Binder variants against the leucine-rich helix, edge strand and charged loop of ribosomal protein uS10

The site on this target poses a mixed chemical problem. One part is greasy, with leucines on a helix beside a strand whose backbone can still pair with another strand. Another part is a loop whose exposed backbone groups need polar partners. Charged side chains of both signs lie around these surfaces. A binder must therefore cover the nonpolar area, extend the strand and satisfy the loop, all with one small fold.

The target is the small ribosomal subunit protein uS10 from a Chloroflexota bacterium, a component of the ribosome's small subunit; the sequence used may be one domain of it. The binder is an 80-residue minibinder.

Target sequence: MPRRSKSRAPIVQPTRRLQIVLRSVDHRVVDQACLRLTQVAERAGGVVEGPYPLPSAPSSHEGMRTHVRRLDLVDPGAELLGMLRGFDLPSGVEIELAG

Starting binder sequence: SEEEIKEYAKEMMKEALEAMEAGKMSKSSAFINAFMLVSEVAEKRGEKISFKISSKELKKMSKEEFKKLMKKFEKIVEKQ

Predicted starting complex, target first:
Amino acid sequence: MPRRSKSRAPIVQPTRRLQIVLRSVDHRVVDQACLRLTQVAERAGGVVEGPYPLPSAPSSHEGMRTHVRRLDLVDPGAELLGMLRGFDLPSGVEIELAG
Amino acid sequence: SEEEIKEYAKEMMKEALEAMEAGKMSKSSAFINAFMLVSEVAEKRGEKISFKISSKELKKMSKEEFKKLMKKFEKIVEKQ
Repeated sequence: MPRRSKSRAPIVQPTRRLQIVLRSVDHRVVDQACLRLTQVAERAGGVVEGPYPLPSAPSSHEGMRTHVRRLDLVDPGAELLGMLRGFDLPSGVEIELAG
Repeated sequence: SEEEIKEYAKEMMKEALEAMEAGKMSKSSAFINAFMLVSEVAEKRGEKISFKISSKELKKMSKEEFKKLMKKFEKIVEKQ
């Protein structure tokens, strides 16, 4: 039974995206957090796509809207670990990570 | 390999916690880095993970509570 051909070597671009969603009732704070996070990630050699504004959501506090932004880290490999050492989550911001 | 990523993740999470305790890394940075490490291990298993937290929750956490959160991540890494 033949083994897989040499051309099947997994030169695979990991297609992984780590999604980072930032939420705040203050659009100025969430946008600044996105900028800071992007700067820190790119300084560490990471590839960032976004920020993408997502539809605002009703806040759990009636009468307020939660502004939502998504950033994608493209193919963050193990060698990029620690790339966010200079990022501090601002007051009033919620972060959701999915990957 | 999965075993190599698991050992690397454990070492790096330990370093992030130590840096946070020494005041050289914020809880936000340590949390995000730990999640990235755990997510890498989970991907080798074909799993997706997510975690949501607010700045308020992180600020309220004592160092001991944060260590418990990191141990929760470590348990995910050591799964199997």

Every structure and every binding effect described here is computed, not measured.

In the starting model, binder helix 2 lies over the target's leucines, with Phe35, Ile32 and Met36 supplying much of the nonpolar contact. Binder strand 1 runs along the target strand from Glu94 to Gly99, and Ile49, Phe51 and Ile53 form backbone hydrogen bonds with Gly99, Leu97 and Ile95. Near the start of helix 2, the binder's Ser26, Ser28 and Ser29 face the target loop around Phe87, Asp88 and Leu89. The starting design is the first current lead.

1. Ser28→Tyr changes a small residue near the start of binder helix 2. Ser28 hydrogen-bonds through its side chain to target Asp88 and to the backbone of Leu89, and rests against both residues. The variant ranks far lower than the current lead, a large predicted loss, and the lead stays in place. The model does not settle on a trustworthy position for Tyr28, so its new contacts cannot be read. A likely reason is that the bulky ring does not fit where a small hydroxyl did.

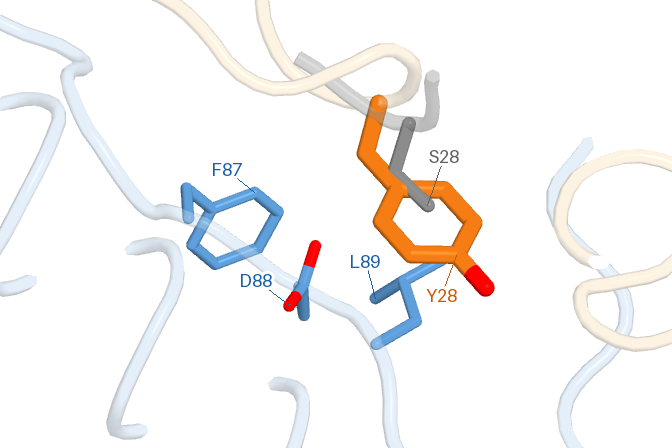
Close-up of Ser28→Tyr with target residues Phe87, Asp88 and Leu89; the old side chain is gray, the new one orange and the target's residues blue. Only one of the repeated predictions is pictured each time, with dashes for its possible hydrogen bonds; the discussion ignores those that don't recur across predictions.

2. Phe51→Ile falls in the middle of binder strand 1. Phe51 forms a backbone-to-backbone hydrogen bond with target Leu97. This variant is predicted to bind about as well as the current lead, which is kept. Ile51 retains the backbone bond and adds side-chain contact with Leu97. Since both residues are nonpolar and the strand pairing persists, the exchange probably alters little that matters.

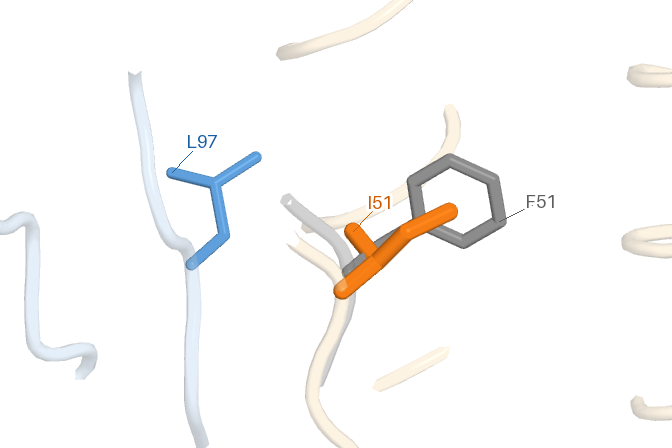
Close-up of Phe51→Ile with target residue Leu97.

3. Ser29→Tyr sits one position along helix 2 from Ser28. Ser29 uses its side chain to hydrogen-bond to the backbone of target Leu84 and Phe87. With tyrosine here, the design is expected to be a weaker binder, and the current lead is unchanged. Tyr29 reaches the backbone of Leu81 instead and lies against Leu81, Leu84 and Arg85, while binder Ser55 loses its hydrogen bond to the backbone of Leu89. The added contact does not pay off in the prediction, perhaps because so large a side chain disturbs the neighboring loop contacts.

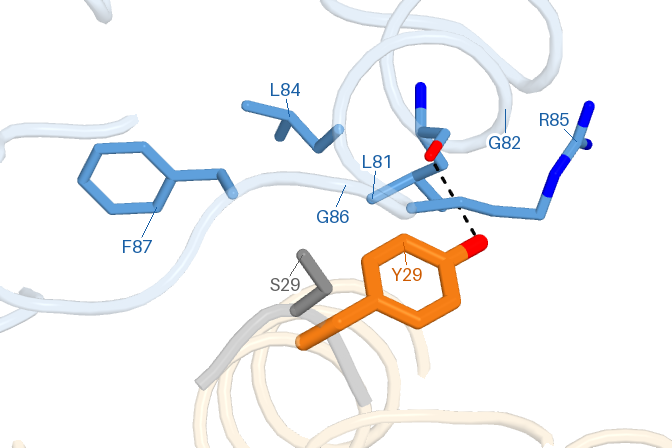
Close-up of Ser29→Tyr with target residues Leu81, Gly82, Leu84, Arg85, Gly86 and Phe87.

4. Ser26→Thr is in the binder loop just before helix 2. The Ser26 side chain hydrogen-bonds to the backbone of target Phe87. The variant ranks higher, a plain predicted gain, and becomes the current lead. Thr26 keeps that hydrogen bond and also rests against Asp88. Threonine retains the hydroxyl and adds a methyl group, so the likely benefit is a little more contact at no polar cost.

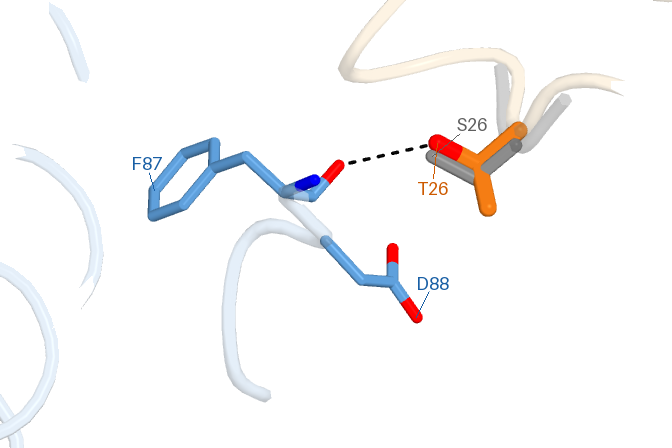
Close-up of Ser26→Thr with target residues Phe87 and Asp88.

5. Ser28→Ile returns to the start of helix 2, now with Thr26 in the background. Ser28 still bonds to target Asp88 and to the backbone of Leu89. A predicted loss follows, and the current lead holds. Ile28 touches Phe87, Asp88, Leu89 and Ile95; elsewhere, binder Met12 gains contact with Leu81 and Ser29 with Leu84. Despite this wider nonpolar contact, isoleucine cannot replace the side-chain hydrogen bonds, which is the probable reason for the lower rank.

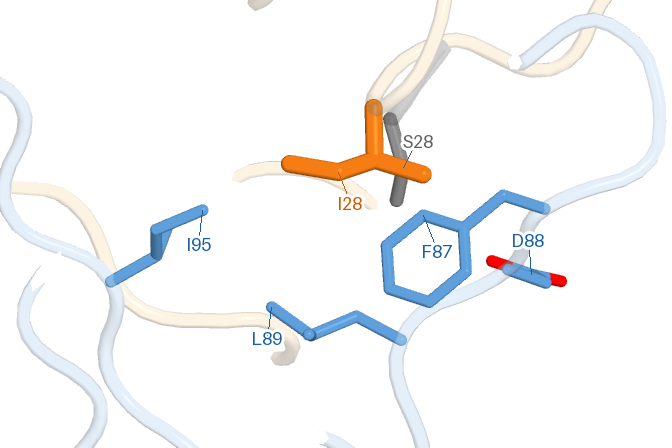
Close-up of Ser28→Ile with target residues Phe87, Asp88, Leu89 and Ile95.

6. Thr26→Arg puts a long, positively charged side chain in the loop before helix 2. Thr26 hydrogen-bonds to the backbone of target Phe87 and lies against Asp88. The variant is predicted to bind worse than the current lead, which therefore remains. Arg26 forms a salt bridge with Asp88 but gives up the bond to Phe87; binder Ser28 also loses contact with Asp88, and Ile32 with Leu84. The new charge pair seems not to compensate for the contacts lost around it.

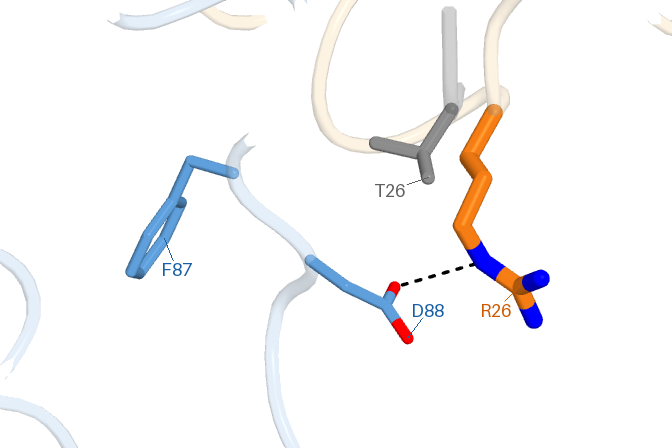
Close-up of Thr26→Arg with target residues Phe87 and Asp88.

7. Glu40→Trp lies further along binder helix 2, near target Arg16. In the current lead, Glu40 makes only slight contact with that arginine. No clear gain or loss is predicted, and the lead does not change. Trp40 spreads over Arg16, Ala78 and Leu81. The larger nonpolar surface may be offset by the loss of a negative charge near Arg16, though the contacts alone cannot establish this.

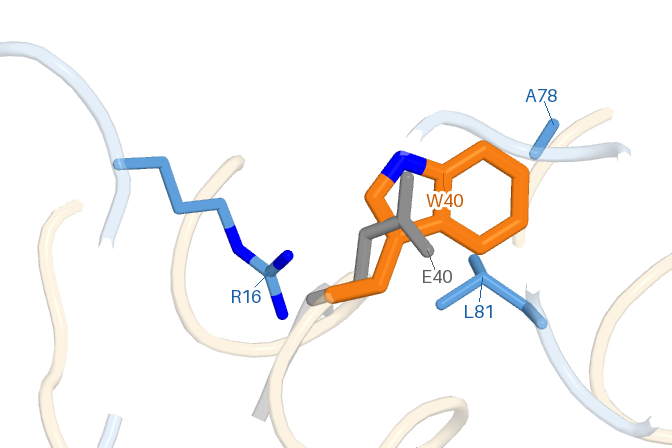
Close-up of Glu40→Trp with target residues Arg16, Ala78 and Leu81.

8. Ser29→Gln tests a longer polar side chain at a position already examined with tyrosine. In the current lead, Ser29 hydrogen-bonds to the backbone of target Leu84, Arg85 and Phe87 and touches Arg85. The variant ranks level with the lead, which is retained. Gln29 bonds to the backbone of Gly86 and rests against Gly86 and Asp88. Around it, binder Tyr8 gains a hydrogen bond to Arg85, Asn33 gains contact with Arg85, and Thr26 exchanges its bond to the Phe87 backbone for one to Asp88; Ser28 loses contact with Asp88 and Phe31 with Leu97. One polar network appears to replace another, with no net predicted advantage.

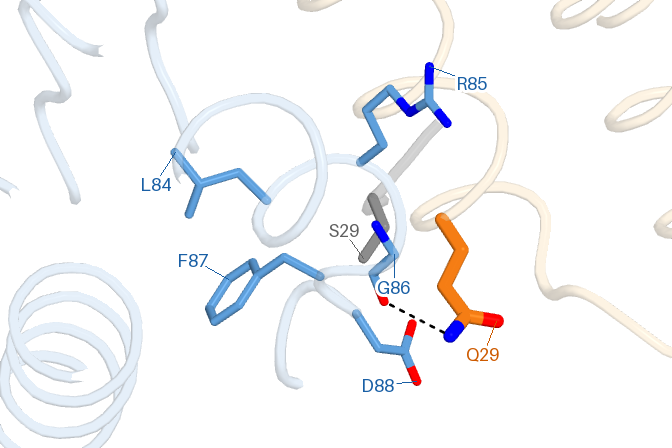
Close-up of Ser29→Gln with target residues Leu84, Arg85, Gly86, Phe87 and Asp88.

9. Ile49→Thr is at the beginning of binder strand 1. Ile49 forms a backbone-to-backbone hydrogen bond with target Gly99. Predicted binding is essentially unchanged, and the current lead stays. Thr49 makes the same backbone bond, although binder Ser28 loses its hydrogen bond to Asp88. The preserved strand pairing probably accounts for the tolerance, since the side chain has no listed contact of its own.

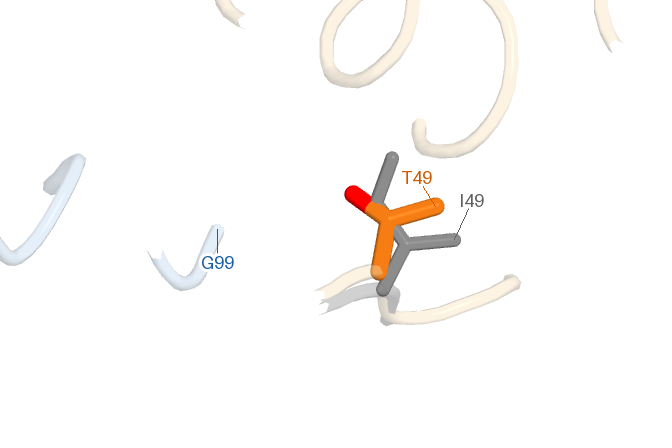
Close-up of Ile49→Thr with target residue Gly99.

10. Lys48→Leu changes the binder loop leading into strand 1. Lys48 lies against target Gly99. The variant is expected to bind neither more strongly nor more weakly than the current lead, which is kept. Leu48 makes the same contact. Glycine offers no charged side chain for lysine to pair with, so removing the positive charge plausibly costs little here.

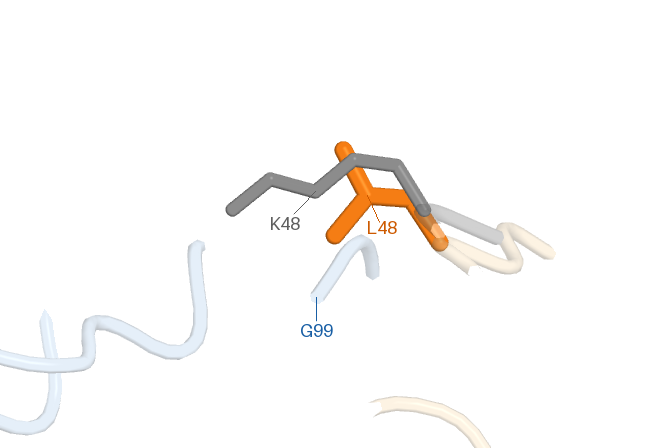
Close-up of Lys48→Leu with target residue Gly99.

11. Ile53→Phe is near the far end of binder strand 1. Ile53 forms a backbone-to-backbone hydrogen bond with target Ile95, and no side-chain contact with the target is listed. The predicted loss is large, so the current lead is not replaced. Phe53 keeps the backbone bond, and the interface contacts do not explain the drop. One possibility is that the larger ring fits poorly among the binder's own residues.

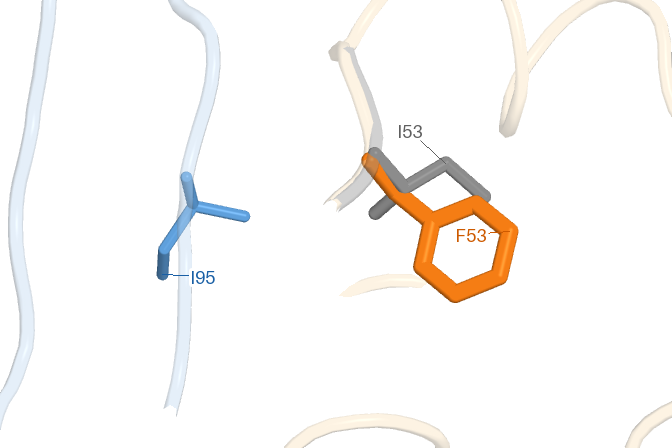
Close-up of Ile53→Phe with target residue Ile95.

12. Phe35→Leu trims an aromatic residue in the middle of binder helix 2. Phe35 covers target Leu18, Leu97 and Ala98. Without the ring, the variant ranks far lower, and the current lead remains. Leu35 touches only Leu97. Binder Phe31 also loses its contact with Leu97 and Lys48 its contact with Gly99, while Ser50 gains a hydrogen bond to Glu96. The smaller side chain probably leaves too much of this nonpolar patch uncovered.

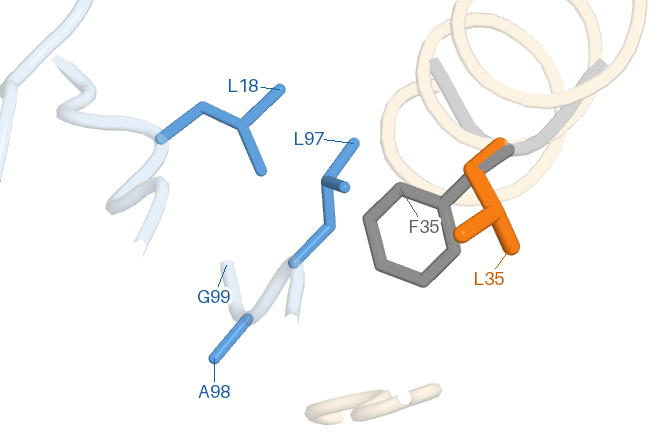
Close-up of Phe35→Leu with target residues Leu18, Leu97, Ala98 and Gly99.

13. Met36→Glu places a negative charge beside Phe35 on helix 2. Met36 rests against target Leu18, Leu80, Leu81 and Leu84. The outcome is even with the current lead, which carries on. Glu36 forms a salt bridge with Arg16 and touches Leu18, Pro76 and Leu81. Binder Thr26 gains a backbone-to-backbone bond with Arg85 and contacts with Gly86 and Phe87, whereas Ser29 loses its bond to the Phe87 backbone, Ile32 its contact with Leu84 and Ser54 its contact with Glu94. Charge pairing with Arg16 may balance the reduced leucine contact.

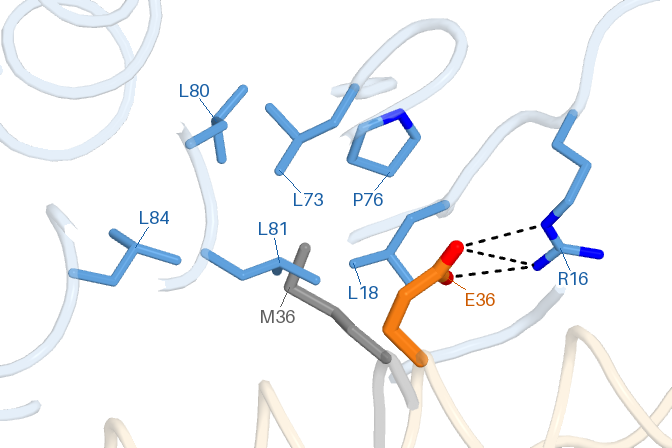
Close-up of Met36→Glu with target residues Arg16, Leu18, Leu73, Pro76, Leu80, Leu81 and Leu84.

14. Ser39→Ala removes a hydroxyl from binder helix 2. Ser39 hydrogen-bonds to target Arg16 through both its backbone and its side chain. Even so, the variant is predicted to match the current lead, and the lead is unaltered. Ala39 makes only slight contact with Arg16 and Gly99, and binder Ser28 loses its hydrogen bond to Asp88. The polar link to Arg16 seems to contribute little to the predicted ranking.

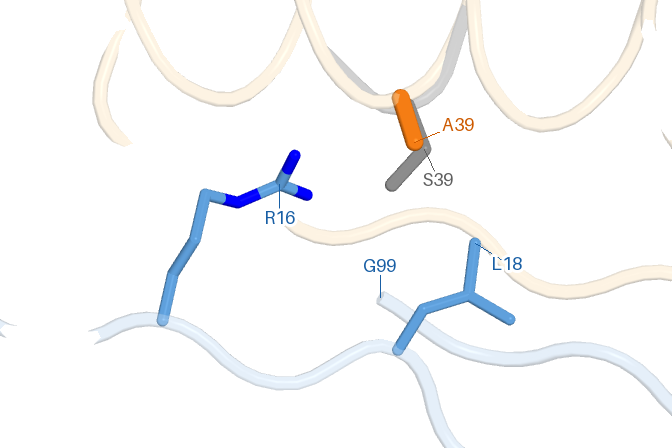
Close-up of Ser39→Ala with target residues Arg16, Leu18 and Gly99.

15. Ile53→Asp revisits strand 1 with a small, negatively charged side chain. Ile53 contributes its backbone bond to target Ile95. The variant is expected to be a far weaker binder, leaving the current lead as it is. Asp53 retains the bond, but Ser28 loses contact with Asp88 and its hydrogen bond to the Leu89 backbone, and Lys52 loses contact with Glu94. A charge in place of a nonpolar side chain is a plausible cause, perhaps acting within the binder itself.

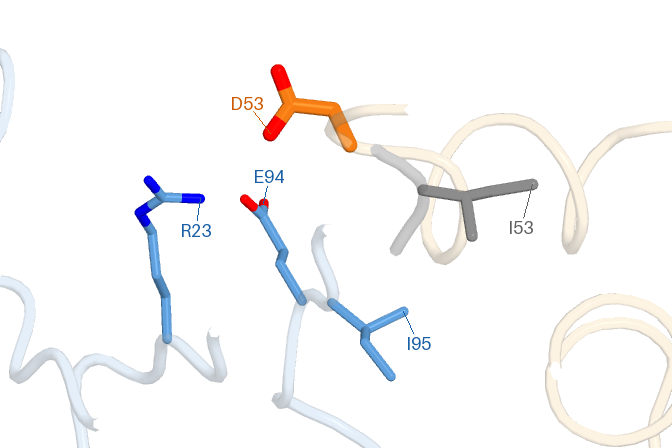
Close-up of Ile53→Asp with target residues Arg23, Glu94 and Ile95.

16. Lys48→Ser shortens the side chain in the loop before strand 1. Lys48 rests against target Gly99. Predicted binding holds steady, and so does the current lead. Ser48 makes only slight contact with Gly99. As this contact can shrink without a predicted penalty, it is probably a minor part of the interface.

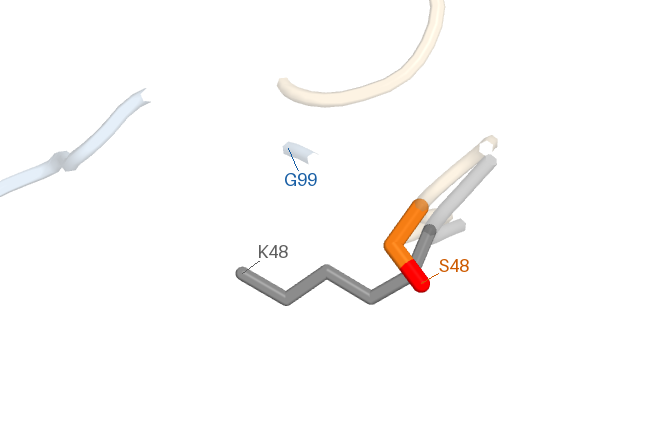
Close-up of Lys48→Ser with target residue Gly99.

17. Ile53→His introduces a polar aromatic ring on strand 1. The backbone of Ile53 pairs with that of target Ile95. Again the current lead is kept, because the variant ranks far below it. His53 preserves the pairing, while binder Ser28 loses its hydrogen bond to Asp88 and Ser54 its contact with Glu94. These modest changes do not clearly explain so large a loss; the ring's polarity and shape may suit the position poorly.

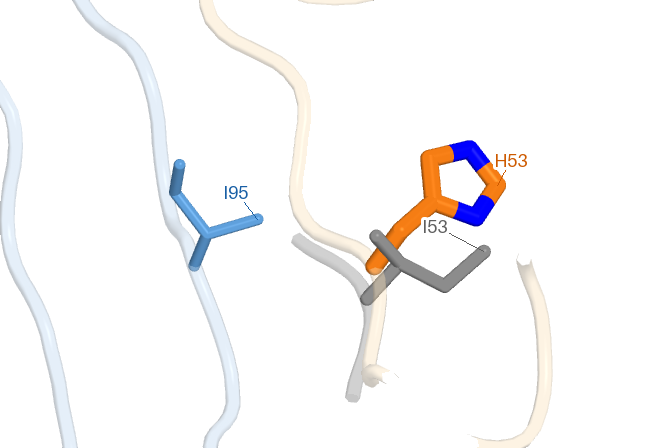
Close-up of Ile53→His with target residue Ile95.

18. Ser29→Gly strips the side chain from this position on helix 2. Ser29 hydrogen-bonds to the backbone of target Leu84, Arg85 and Phe87 and touches Arg85. The variant is predicted to bind better than the current lead and takes its place. Gly29 itself makes only slight contact with Leu84 and Phe87. Binder Thr26, however, gains backbone and side-chain hydrogen bonds to the backbone of Arg85 and contact with Gly86, while Ser28 loses its bond to Asp88 and its contact with Leu89. Removing bulk may let the nearby loop settle closer, though the contacts offer only partial support.

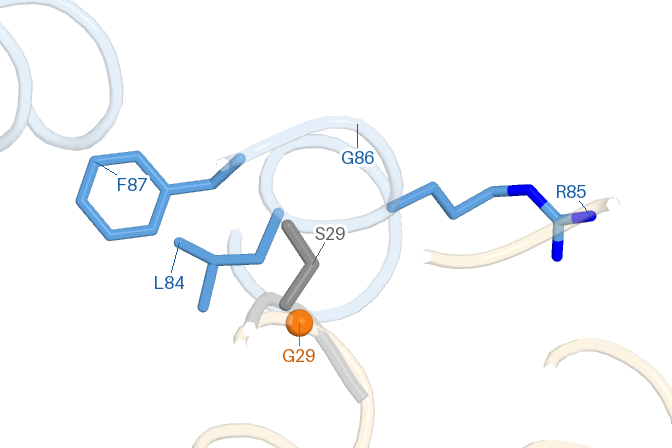
Close-up of Ser29→Gly with target residues Leu84, Arg85, Gly86 and Phe87.

The overall best design carries Ser26→Thr/Ser29→Gly and ranks far higher than the starting design. Its interface is modelled with confidence, but whether it binds in reality is unknown.

Final binder sequence: SEEEIKEYAKEMMKEALEAMEAGKMTKSGAFINAFMLVSEVAEKRGEKISFKISSKELKKMSKEEFKKLMKKFEKIVEKQ

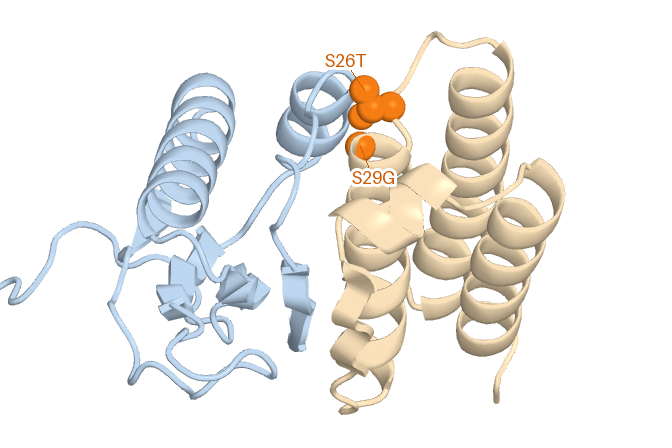
The whole final complex, with the target in pale blue, the binder in pale orange and the side chains that differ from the start shown as orange spheres.

What this target wants from a binder, as far as the predictions go, is a firm nonpolar center, an intact paired strand and small residues facing the loop. On helix 2, position 35 favors a large aromatic side chain over target Leu18, Leu97 and Ala98; leucine is predicted to be much too little. Position 36 is more permissive, accepting either methionine against the leucines or glutamate paired with Arg16.

Facing the loop, position 26 favors threonine, which combines a hydroxyl for the target backbone with a small nonpolar group. Arginine is disfavored there despite its salt bridge with Asp88. Position 28 favors serine over isoleucine or tyrosine, consistent with a need for a small polar side chain near Asp88 and Leu89. At position 29, glycine ranks best, serine and glutamine are level with each other, and tyrosine ranks lower. Bulk is thus best avoided, but size alone does not order all four.

Along strand 1, backbone pairing with Gly99, Leu97 and Ile95 persists in every variant tested there, yet it does not guarantee a good prediction. Position 53 should stay isoleucine among the residues tried: phenylalanine, aspartate and histidine all bring large predicted losses, for reasons the target contacts do not reveal. Positions 49 and 51 tolerate the single changes tested, to threonine and isoleucine.

At the edges, positions 39, 40 and 48 also accept the changes tried, so they look like places to adjust other properties rather than to seek affinity. The broader caution is that a new contact, even a salt bridge or a wide nonpolar one, is not in itself a predicted gain; what it displaces matters as well.